The target was an SMI1/KNR4 family protein from Lysobacter.

Target sequence: MAPVQAWFGAAFSAPVLAALVAQGDRFLDDRIRLYAPDELIERNATYESRDYCPGYLAIGDDSGGRAIMIDPRLPDPPVYVVDHGAMTADAFEALAPALSAWLHGR

Starting minibinder sequence: HRTPEERKELLIKIIRHIIDDIIAYIFYILRNAREGGVEGADEIAEKAEEIIERAEAETDKGLPEAKEAAARLLAYQKELAEELQ

This is the structural model for those sequences.
């Protein structure tokens, strides 16, 4: 995870680090795919998320053209979704108020 | 700062990634169906491969075709998920 934090430009919170490592590359029951830690830089570089969504990281997608976004510096960030064609924080739609609640039982 | 042509190339790249994501979920559904013993799963997989091949061919033609191919492939993915889920 050190390379991802260096690429992002800030340290992630300990709970976010643990969640990203633990989830790995997997599909959730609602068509959401979570990226493995070794895919995060490539995916976010492709979407240019540092430029279009500063302060946010894409951690997955909905298998249908939308990215799943969090602020990885927060200890339990809200979870958002955004269309790849309109990657801006203004277009974020809330999926859950907290990453822990969103992942619980999944 | 991107030129209009550079922006178009970026959008095509993004759409190809989106298409790959749609396809990955299709294969995930099909694998689960086969492992679950769903009757006709192999025939469905053969049809899915044909649909995917057509979508990829349309994507090679340009941005409007890529957008349309992605939309149709996504619609197919959703129908398949409802059918096999």
């Amino acid at each position: 995870m050190a390379p991802v934090q260096a690429w992002f430009g800030a340290a992630f919170s300990a709970p976010v680090l643990a969640a990203l490592v633990a989830q790995g590359d997997r599909f959730l029951d609602d068509r959401i795919r979570l990226y493995a830690p070794d895919e995060l830089i490539e995916r976010n570089a492709t979407y240019e998320s540092r430029d279009y969504c500063p302060g946010y990281l894409a951690i997955g997608d909905d298998s249908g053209g939308r990215a799943i976004m969090i602020d990885p510096r927060l200890p339990d960030p809200p979870v958002y979704v955004v269309d790849h064609g309109a990657m801006t924080a203004d277009a974020f739609e809330a999926l859950a108020p907290a990453l822990s609640a969103w992942l619980h039982g999944r | 700062h991107r030129t209009p042509e550079e922006r178009k190339e970026l959008l095509i790249k993004i759409i190809r990634h989106i298409i790959d994501d749609i396809i990955a979920y299709i294969f995930y559904i099909l694998r689960n169906a086969r492992e679950g013993g769903v009757e006709g799963a192999d025939e469905i997989a053969e049809k899915a491969e044909e649909i995917i091949e057509r979508a990829e061919a349309e994507t090679d033609k340009g941005l409007p075709e890529a957008k349309e191919a992605a939309a149709r492939l996504l619609a197919y993915q959703k129908e398949l998920a409802e059918e096999l889920q």

All structures and binding outcomes described here were computed, and none was measured.

In the first round, His17Tyr/Ile18Glu/Asp21Ala was judged a likely setback. These binder positions lay on helix 1, where His17 had rested on target Thr46, Ile18 on target Gly65 and His84, and Asp21 had formed a salt bridge with target Arg43. The variant could not be placed reliably. Removing the bridging carboxylate and adding a charge at a packed position were both plausible causes.

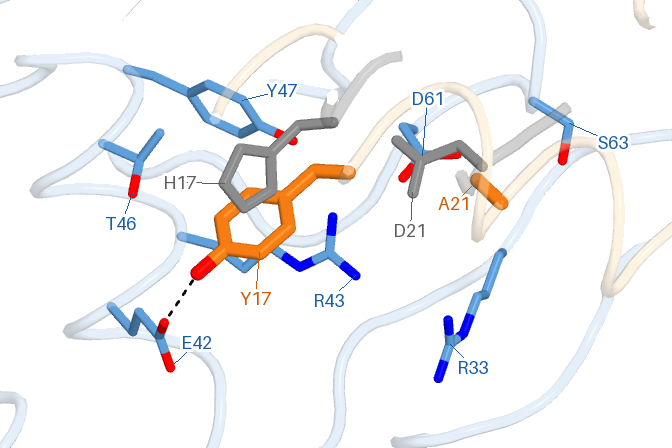
His17Tyr and Asp21Ala near target Glu42, Arg43, Thr46 and Asp61, with old side chains in gray, new ones in orange and target residues in blue. The close-ups each come from a single predicted structure, whose polar contacts are dashed; the description keeps to bonds found in a majority of the models.

The interface of Ile18Gln was predicted to be worse than that of the current lead, still the starting design, and its binding geometry was uncertain. Glycine has no side chain, so target Gly65 leaves backbone exposed beside His84. A nonpolar isoleucine probably covered this surface better than a flexible, polar amide.

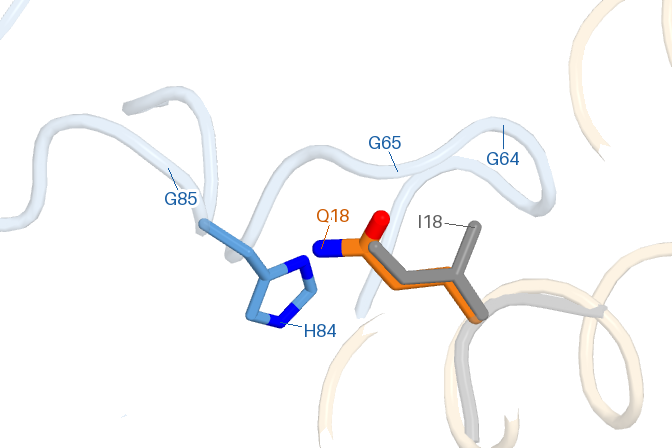
Ile18Gln, laid onto the earlier design's pose, beside target Gly65 and His84.

With Tyr28Leu introduced, the predicted affinity fell sharply. Tyr28, further along helix 1, had lain against Phe27 in a target loop, and no dependable complex emerged without it. Leucine is also hydrophobic, which suggested that the size or flat face of the ring mattered.

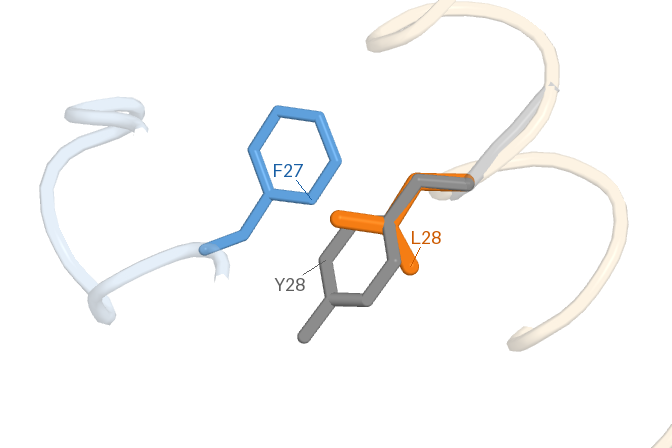
Tyr28Leu, laid onto the earlier design's pose, beside target Phe27.

Modelling estimated that Lys13Ala/Ile22Glu/Ala81Leu greatly diminished binding, and the variant's position on the target was unresolved. Binder Lys13 had packed against target Thr46, Ile22 had only grazed target Ser63 and Gly64, and Ala81 on helix 3 had made no lasting contact. Lost packing or a disturbed binder fold could have been responsible, but the replacements could not be separated.

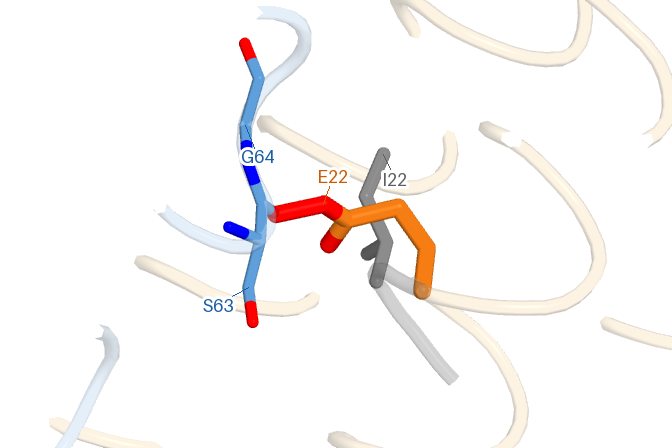
Ile22Glu beside target Ser63 and Gly64.

Tyr28Met was likely a major setback, and it gave no trustworthy bound structure. Methionine is long and adaptable, yet, like leucine, it apparently could not stand in for an aromatic ring against target Phe27.

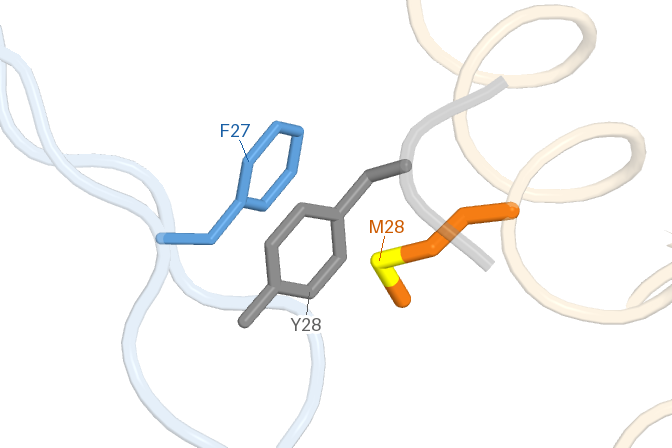
Tyr28Met beside target Phe27.

For Ala24Met/Tyr28Val, the computed interface was far poorer than the current lead's, and the binder could not be positioned with confidence. Ala24, one helical turn from Tyr28, had just brushed target Phe27. Enlarging it evidently did not compensate for losing the ring, although its own effect remained unknown.

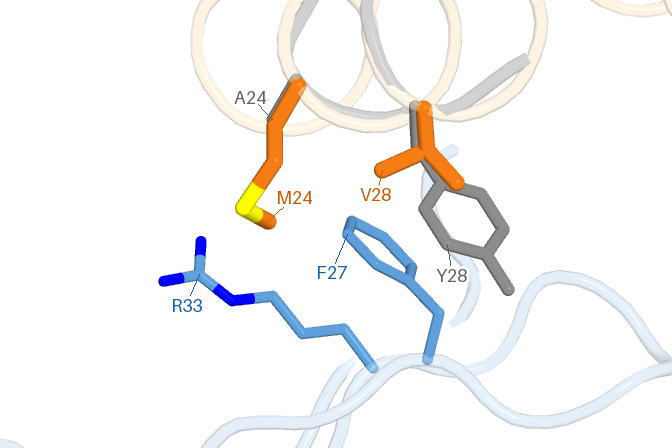
Ala24Met/Tyr28Val, laid onto the earlier design's pose, near target Phe27 and Arg33.

Once Leu10Ile was introduced, the predicted affinity rose, and this variant became the current lead. Near the start of helix 1, Leu10 had packed against target Glu48, whereas isoleucine made only glancing contact with Glu48 and Thr46. Binder Lys78 also ceased to pack on target Arg31. These thinner contacts did not explain the gain.

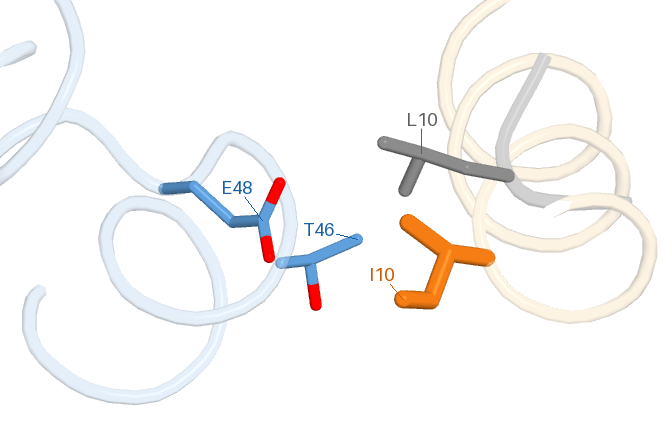
Leu10Ile beside target Thr46 and Glu48.

Arg2His/Asp21Tyr/Gln85Lys was estimated to weaken binding severely and yielded no credible complex. Binder Arg2, in the opening loop, had formed a salt bridge with target Glu48, and Asp21 another with target Arg43, while the terminal Gln85 had no stable partner. Neither a largely neutral histidine nor a bulky tyrosine would be expected to preserve those charge pairs, which may have accounted for the decline.

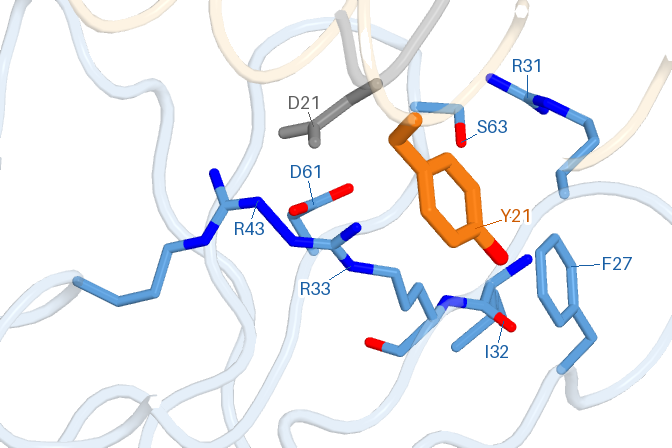
Asp21Tyr among target Arg31, Arg33, Arg43 and Asp61.

Leu74His was probably a serious setback. Leu74 had reached from helix 3 to target Gly64, and the variant's placement was uncertain. A rigid, polar ring presumably fitted this exposed stretch of backbone less well than leucine did.

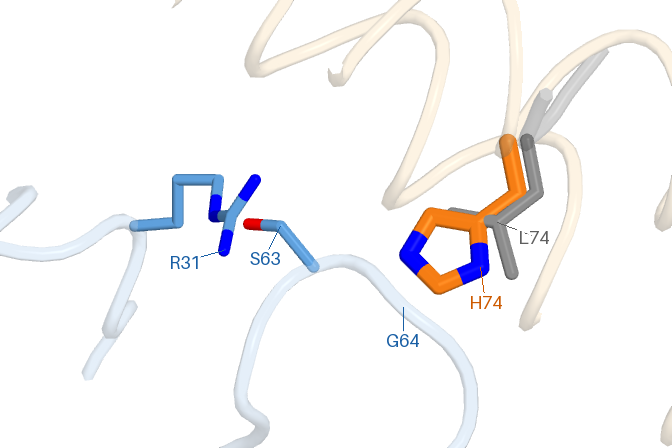
Leu74His near target Arg31, Ser63 and Gly64.

The interface of Arg2Phe/Ile18His was predicted to be much worse than that of the current lead, with no well-defined binding mode. Phenylalanine could not pair with target Glu48 as arginine had, and histidine put a polar group where isoleucine had covered target Gly65 and His84. Either could have contributed.

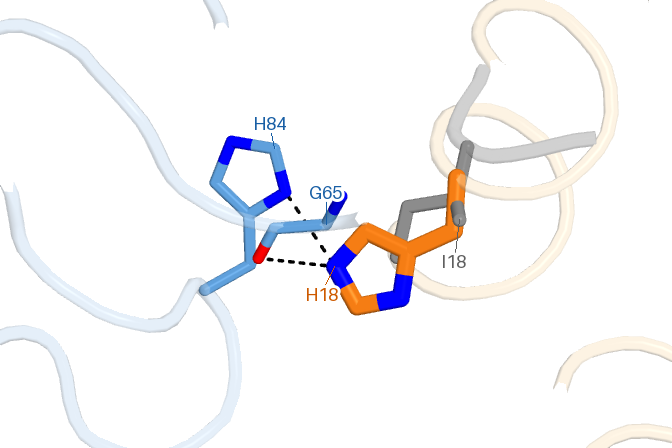
Ile18His beside target Gly65 and His84.

With Ile10Gly/His17Tyr/Arg54Glu in place, the modelled affinity increased, and all three replacements were carried forward. Glycine gave up the faint contacts of Ile10, and binder position 54, on helix 2, had no steady target contact before or after. In the preceding lead, His17 had hydrogen-bonded to target Glu42 and packed on Arg43 and Thr46; tyrosine, another ring able to donate a hydrogen bond, did the same. The contacts therefore singled out no cause. His17Tyr had also appeared in the first round, which showed how companion replacements could obscure a residue's suitability.

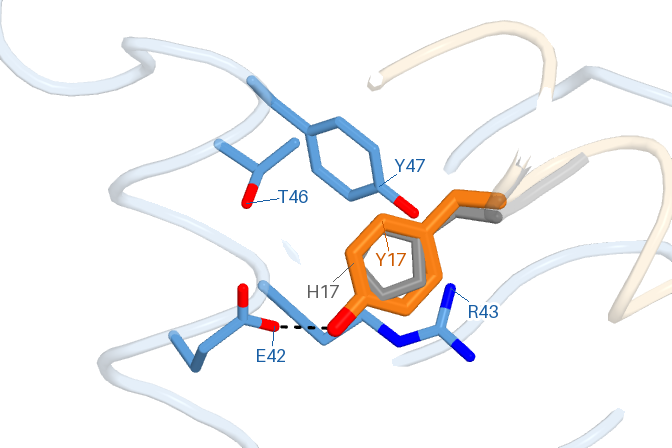
His17Tyr near target Glu42, Arg43, Thr46 and Tyr47.

The calculations indicated that Tyr17Asn/Tyr25Glu/Lys78Glu sharply reduced binding and left the complex ill defined. Two rings were removed from helix 1: Tyr17, from target Glu42, Arg43 and Thr46, and Tyr25, from target Phe27, Arg31 and Ser63. Lys78 had been only marginally in contact with Arg31. Although glutamates might seem suited to that arginine, any attraction apparently failed to offset the lost packing.

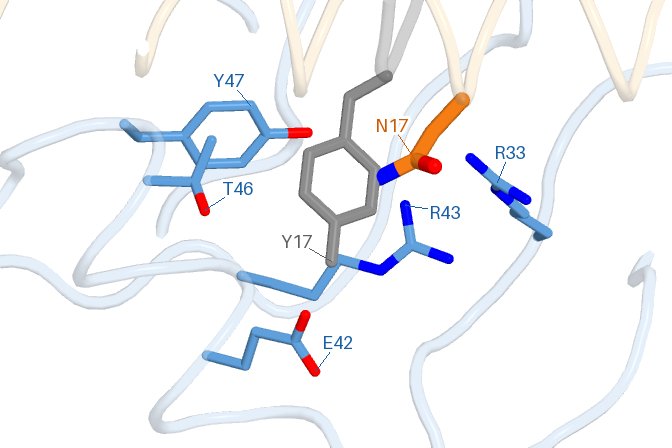
Tyr17Asn near target Glu42, Arg43 and Thr46.

Glu56Lys/Pro64Glu was a likely setback. These binder positions, on helices 2 and 3, made no persistent contact with the target in either form, so the contacts offered no explanation. An indirect effect on the binder's fold or charge distribution was possible.

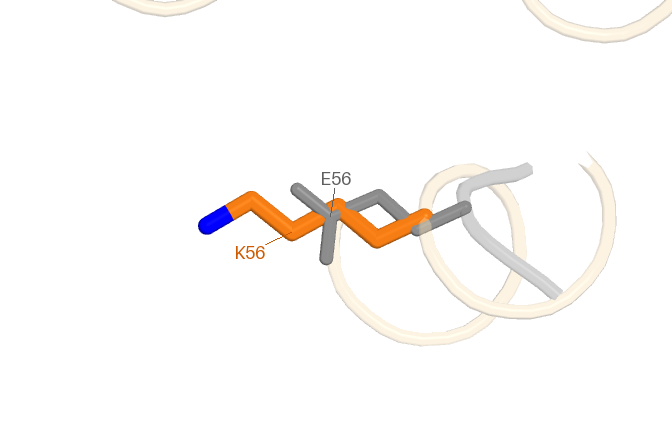
Glu56Lys, with no target residue close enough to be drawn.

For Leu11Glu/Tyr17His/Tyr28Val, the predicted interface was far inferior to the current lead's. Binder position 11 had no steady target contact either way, His17 kept the contacts of tyrosine, and Val28 still touched target Phe27. However, binder Asp21 lost a salt bridge to target Arg33 that the lead had shown. Given the earlier results at position 28, valine may have been too small to make its contact count, though the new charge at position 11 could also have unsettled the fold.

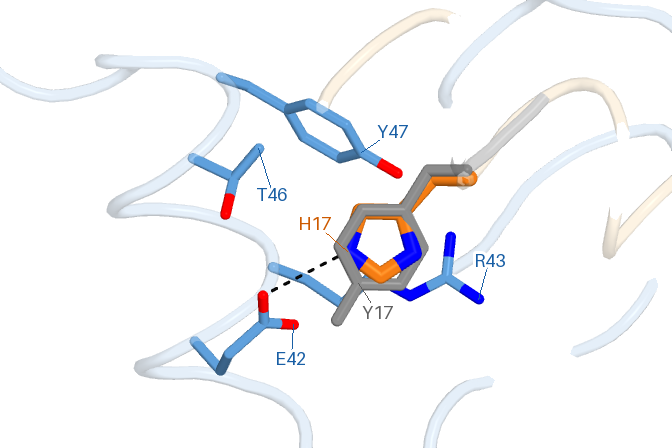
Tyr17His near target Glu42, Arg43, Thr46 and Tyr47.

After Ile23Thr/Ala24Leu was introduced, the computed affinity rose, and the variant became the current lead. Binder position 23 remained without a steady target contact. Ala24 had scarcely reached target Phe27 and Arg33, whereas leucine packed against Arg33, whose long side chain offers nonpolar surface as well as charge. This was a plausible source of the gain, although it was not isolated. The salt bridge from binder Asp21 to Arg33 disappeared here too, so it seemed dispensable.

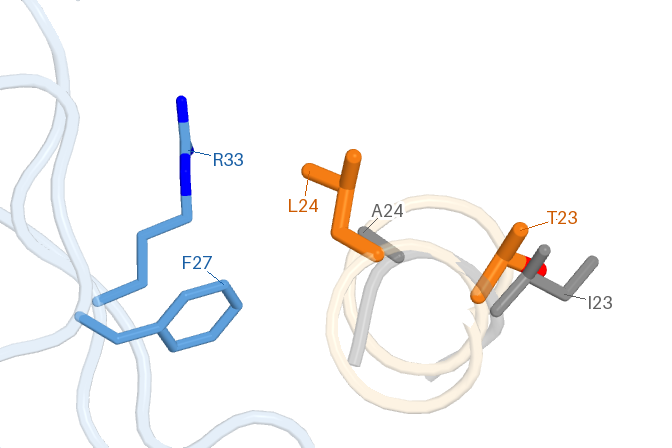
Ile23Thr/Ala24Leu near target Phe27 and Arg33.

Modelling suggested that Tyr17His/Tyr25Lys/Leu74Met diminished binding greatly, and no reliable arrangement was found. The replacements affected the binder's contacts with target Glu42, Arg43 and Thr46, with Phe27, Arg31 and Ser63, and with Gly64, respectively. Histidine had served at position 17 before, so suspicion fell more on the other two, particularly a lysine that replaced an aromatic ring beside the positively charged Arg31.

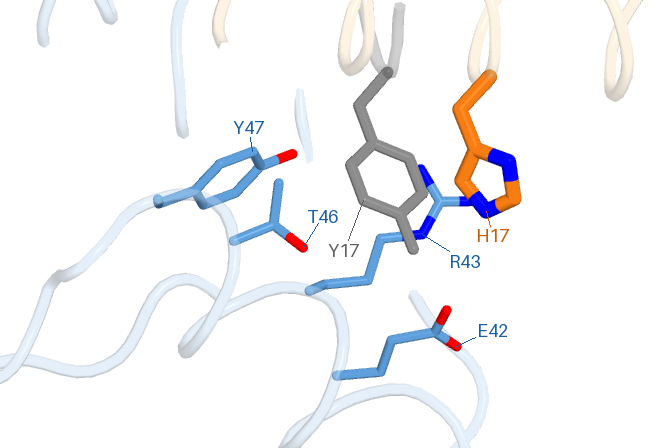
Tyr17His beside target Glu42, Arg43 and Thr46.

Tyr25Ile/Leu74Phe was likely a large setback, with an uncertain binding geometry. Both positions stayed hydrophobic but changed shape. Isoleucine may have been unable to span target Phe27, Arg31 and Ser63 as tyrosine had, or phenylalanine may have crowded target Gly64.

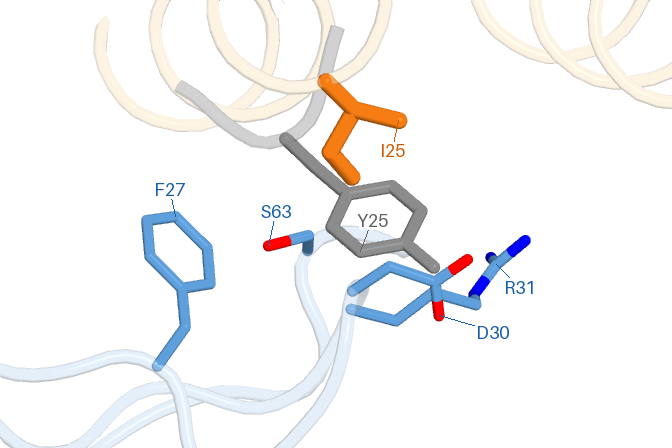
Tyr25Ile near target Phe27, Arg31 and Ser63.

The interface of Ile18Ala was predicted to be much worse than that of the current lead. Alanine hardly reached target Gly65 and His84, where isoleucine had packed, and binder Tyr17 stopped packing on target Glu42. Together with the polar replacements tried here, this implied that position 18 needed bulk as well as nonpolar character.

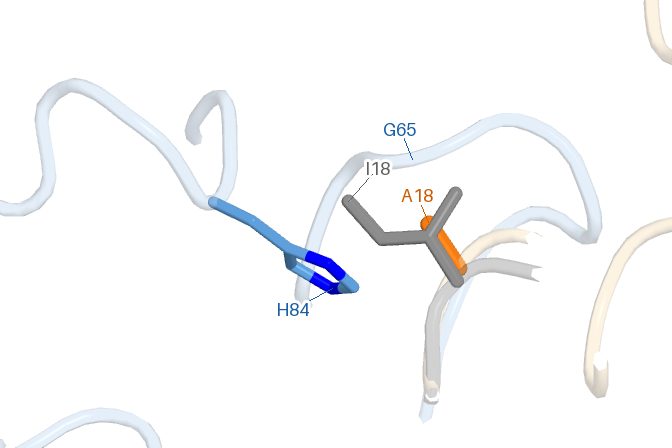
Ile18Ala beside target Gly65 and His84.

The best design overall was the lead from round 15, which differed from the start by Leu10Gly/His17Tyr/Ile23Thr/Ala24Leu/Arg54Glu. It was predicted to bind far better than the starting design, with a confidently modelled interface.

Final sequence: HRTPEERKEGLIKIIRYIIDDITLYIFYILRNAREGGVEGADEIAEKAEEIIEEAEAETDKGLPEAKEAAARLLAYQKELAEELQ

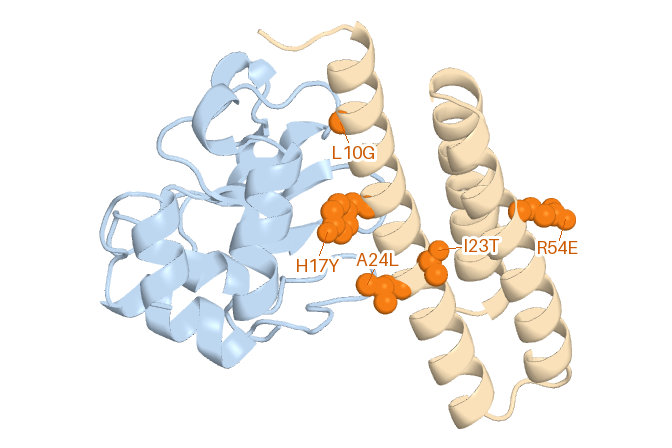
The whole final complex, with the target in pale blue, the binder in pale orange and side chains that differ from the start as orange spheres.

The predictions favored a binder whose first helix carried most of the interface. Single replacements gave the clearest support for an aromatic ring at binder position 28 against target Phe27, a bulky nonpolar residue at 18 against target Gly65 and His84, and leucine over histidine at 74 against target Gly64. Combined replacements supported, less directly, tyrosine at 25 across target Phe27, Arg31 and Ser63, a hydrogen-bonding ring at 17 beside target Glu42, Arg43 and Thr46, and leucine at 24 against target Arg33. Binder Ile14, never varied, added packing on target Thr46, Tyr47 and His84.

Complementary polar groups accompanied this packing in the best model. Binder Arg2 paired with target Glu48 and hydrogen-bonded to Tyr52, binder Lys13 paired with target Glu42, and binder Asp21 paired with target Arg43 despite the like charge of nearby Asp61. Binder Gln77, also untested, hydrogen-bonded to target Arg31 and the Ser63 backbone. Position 10 needed no side chain in this design. The predictions disfavored aliphatic substitutes for Tyr28 and small or polar residues at 18, and, on the weaker evidence of combined replacements, removing the ring at 25 or the charges at 2, 13 and 21.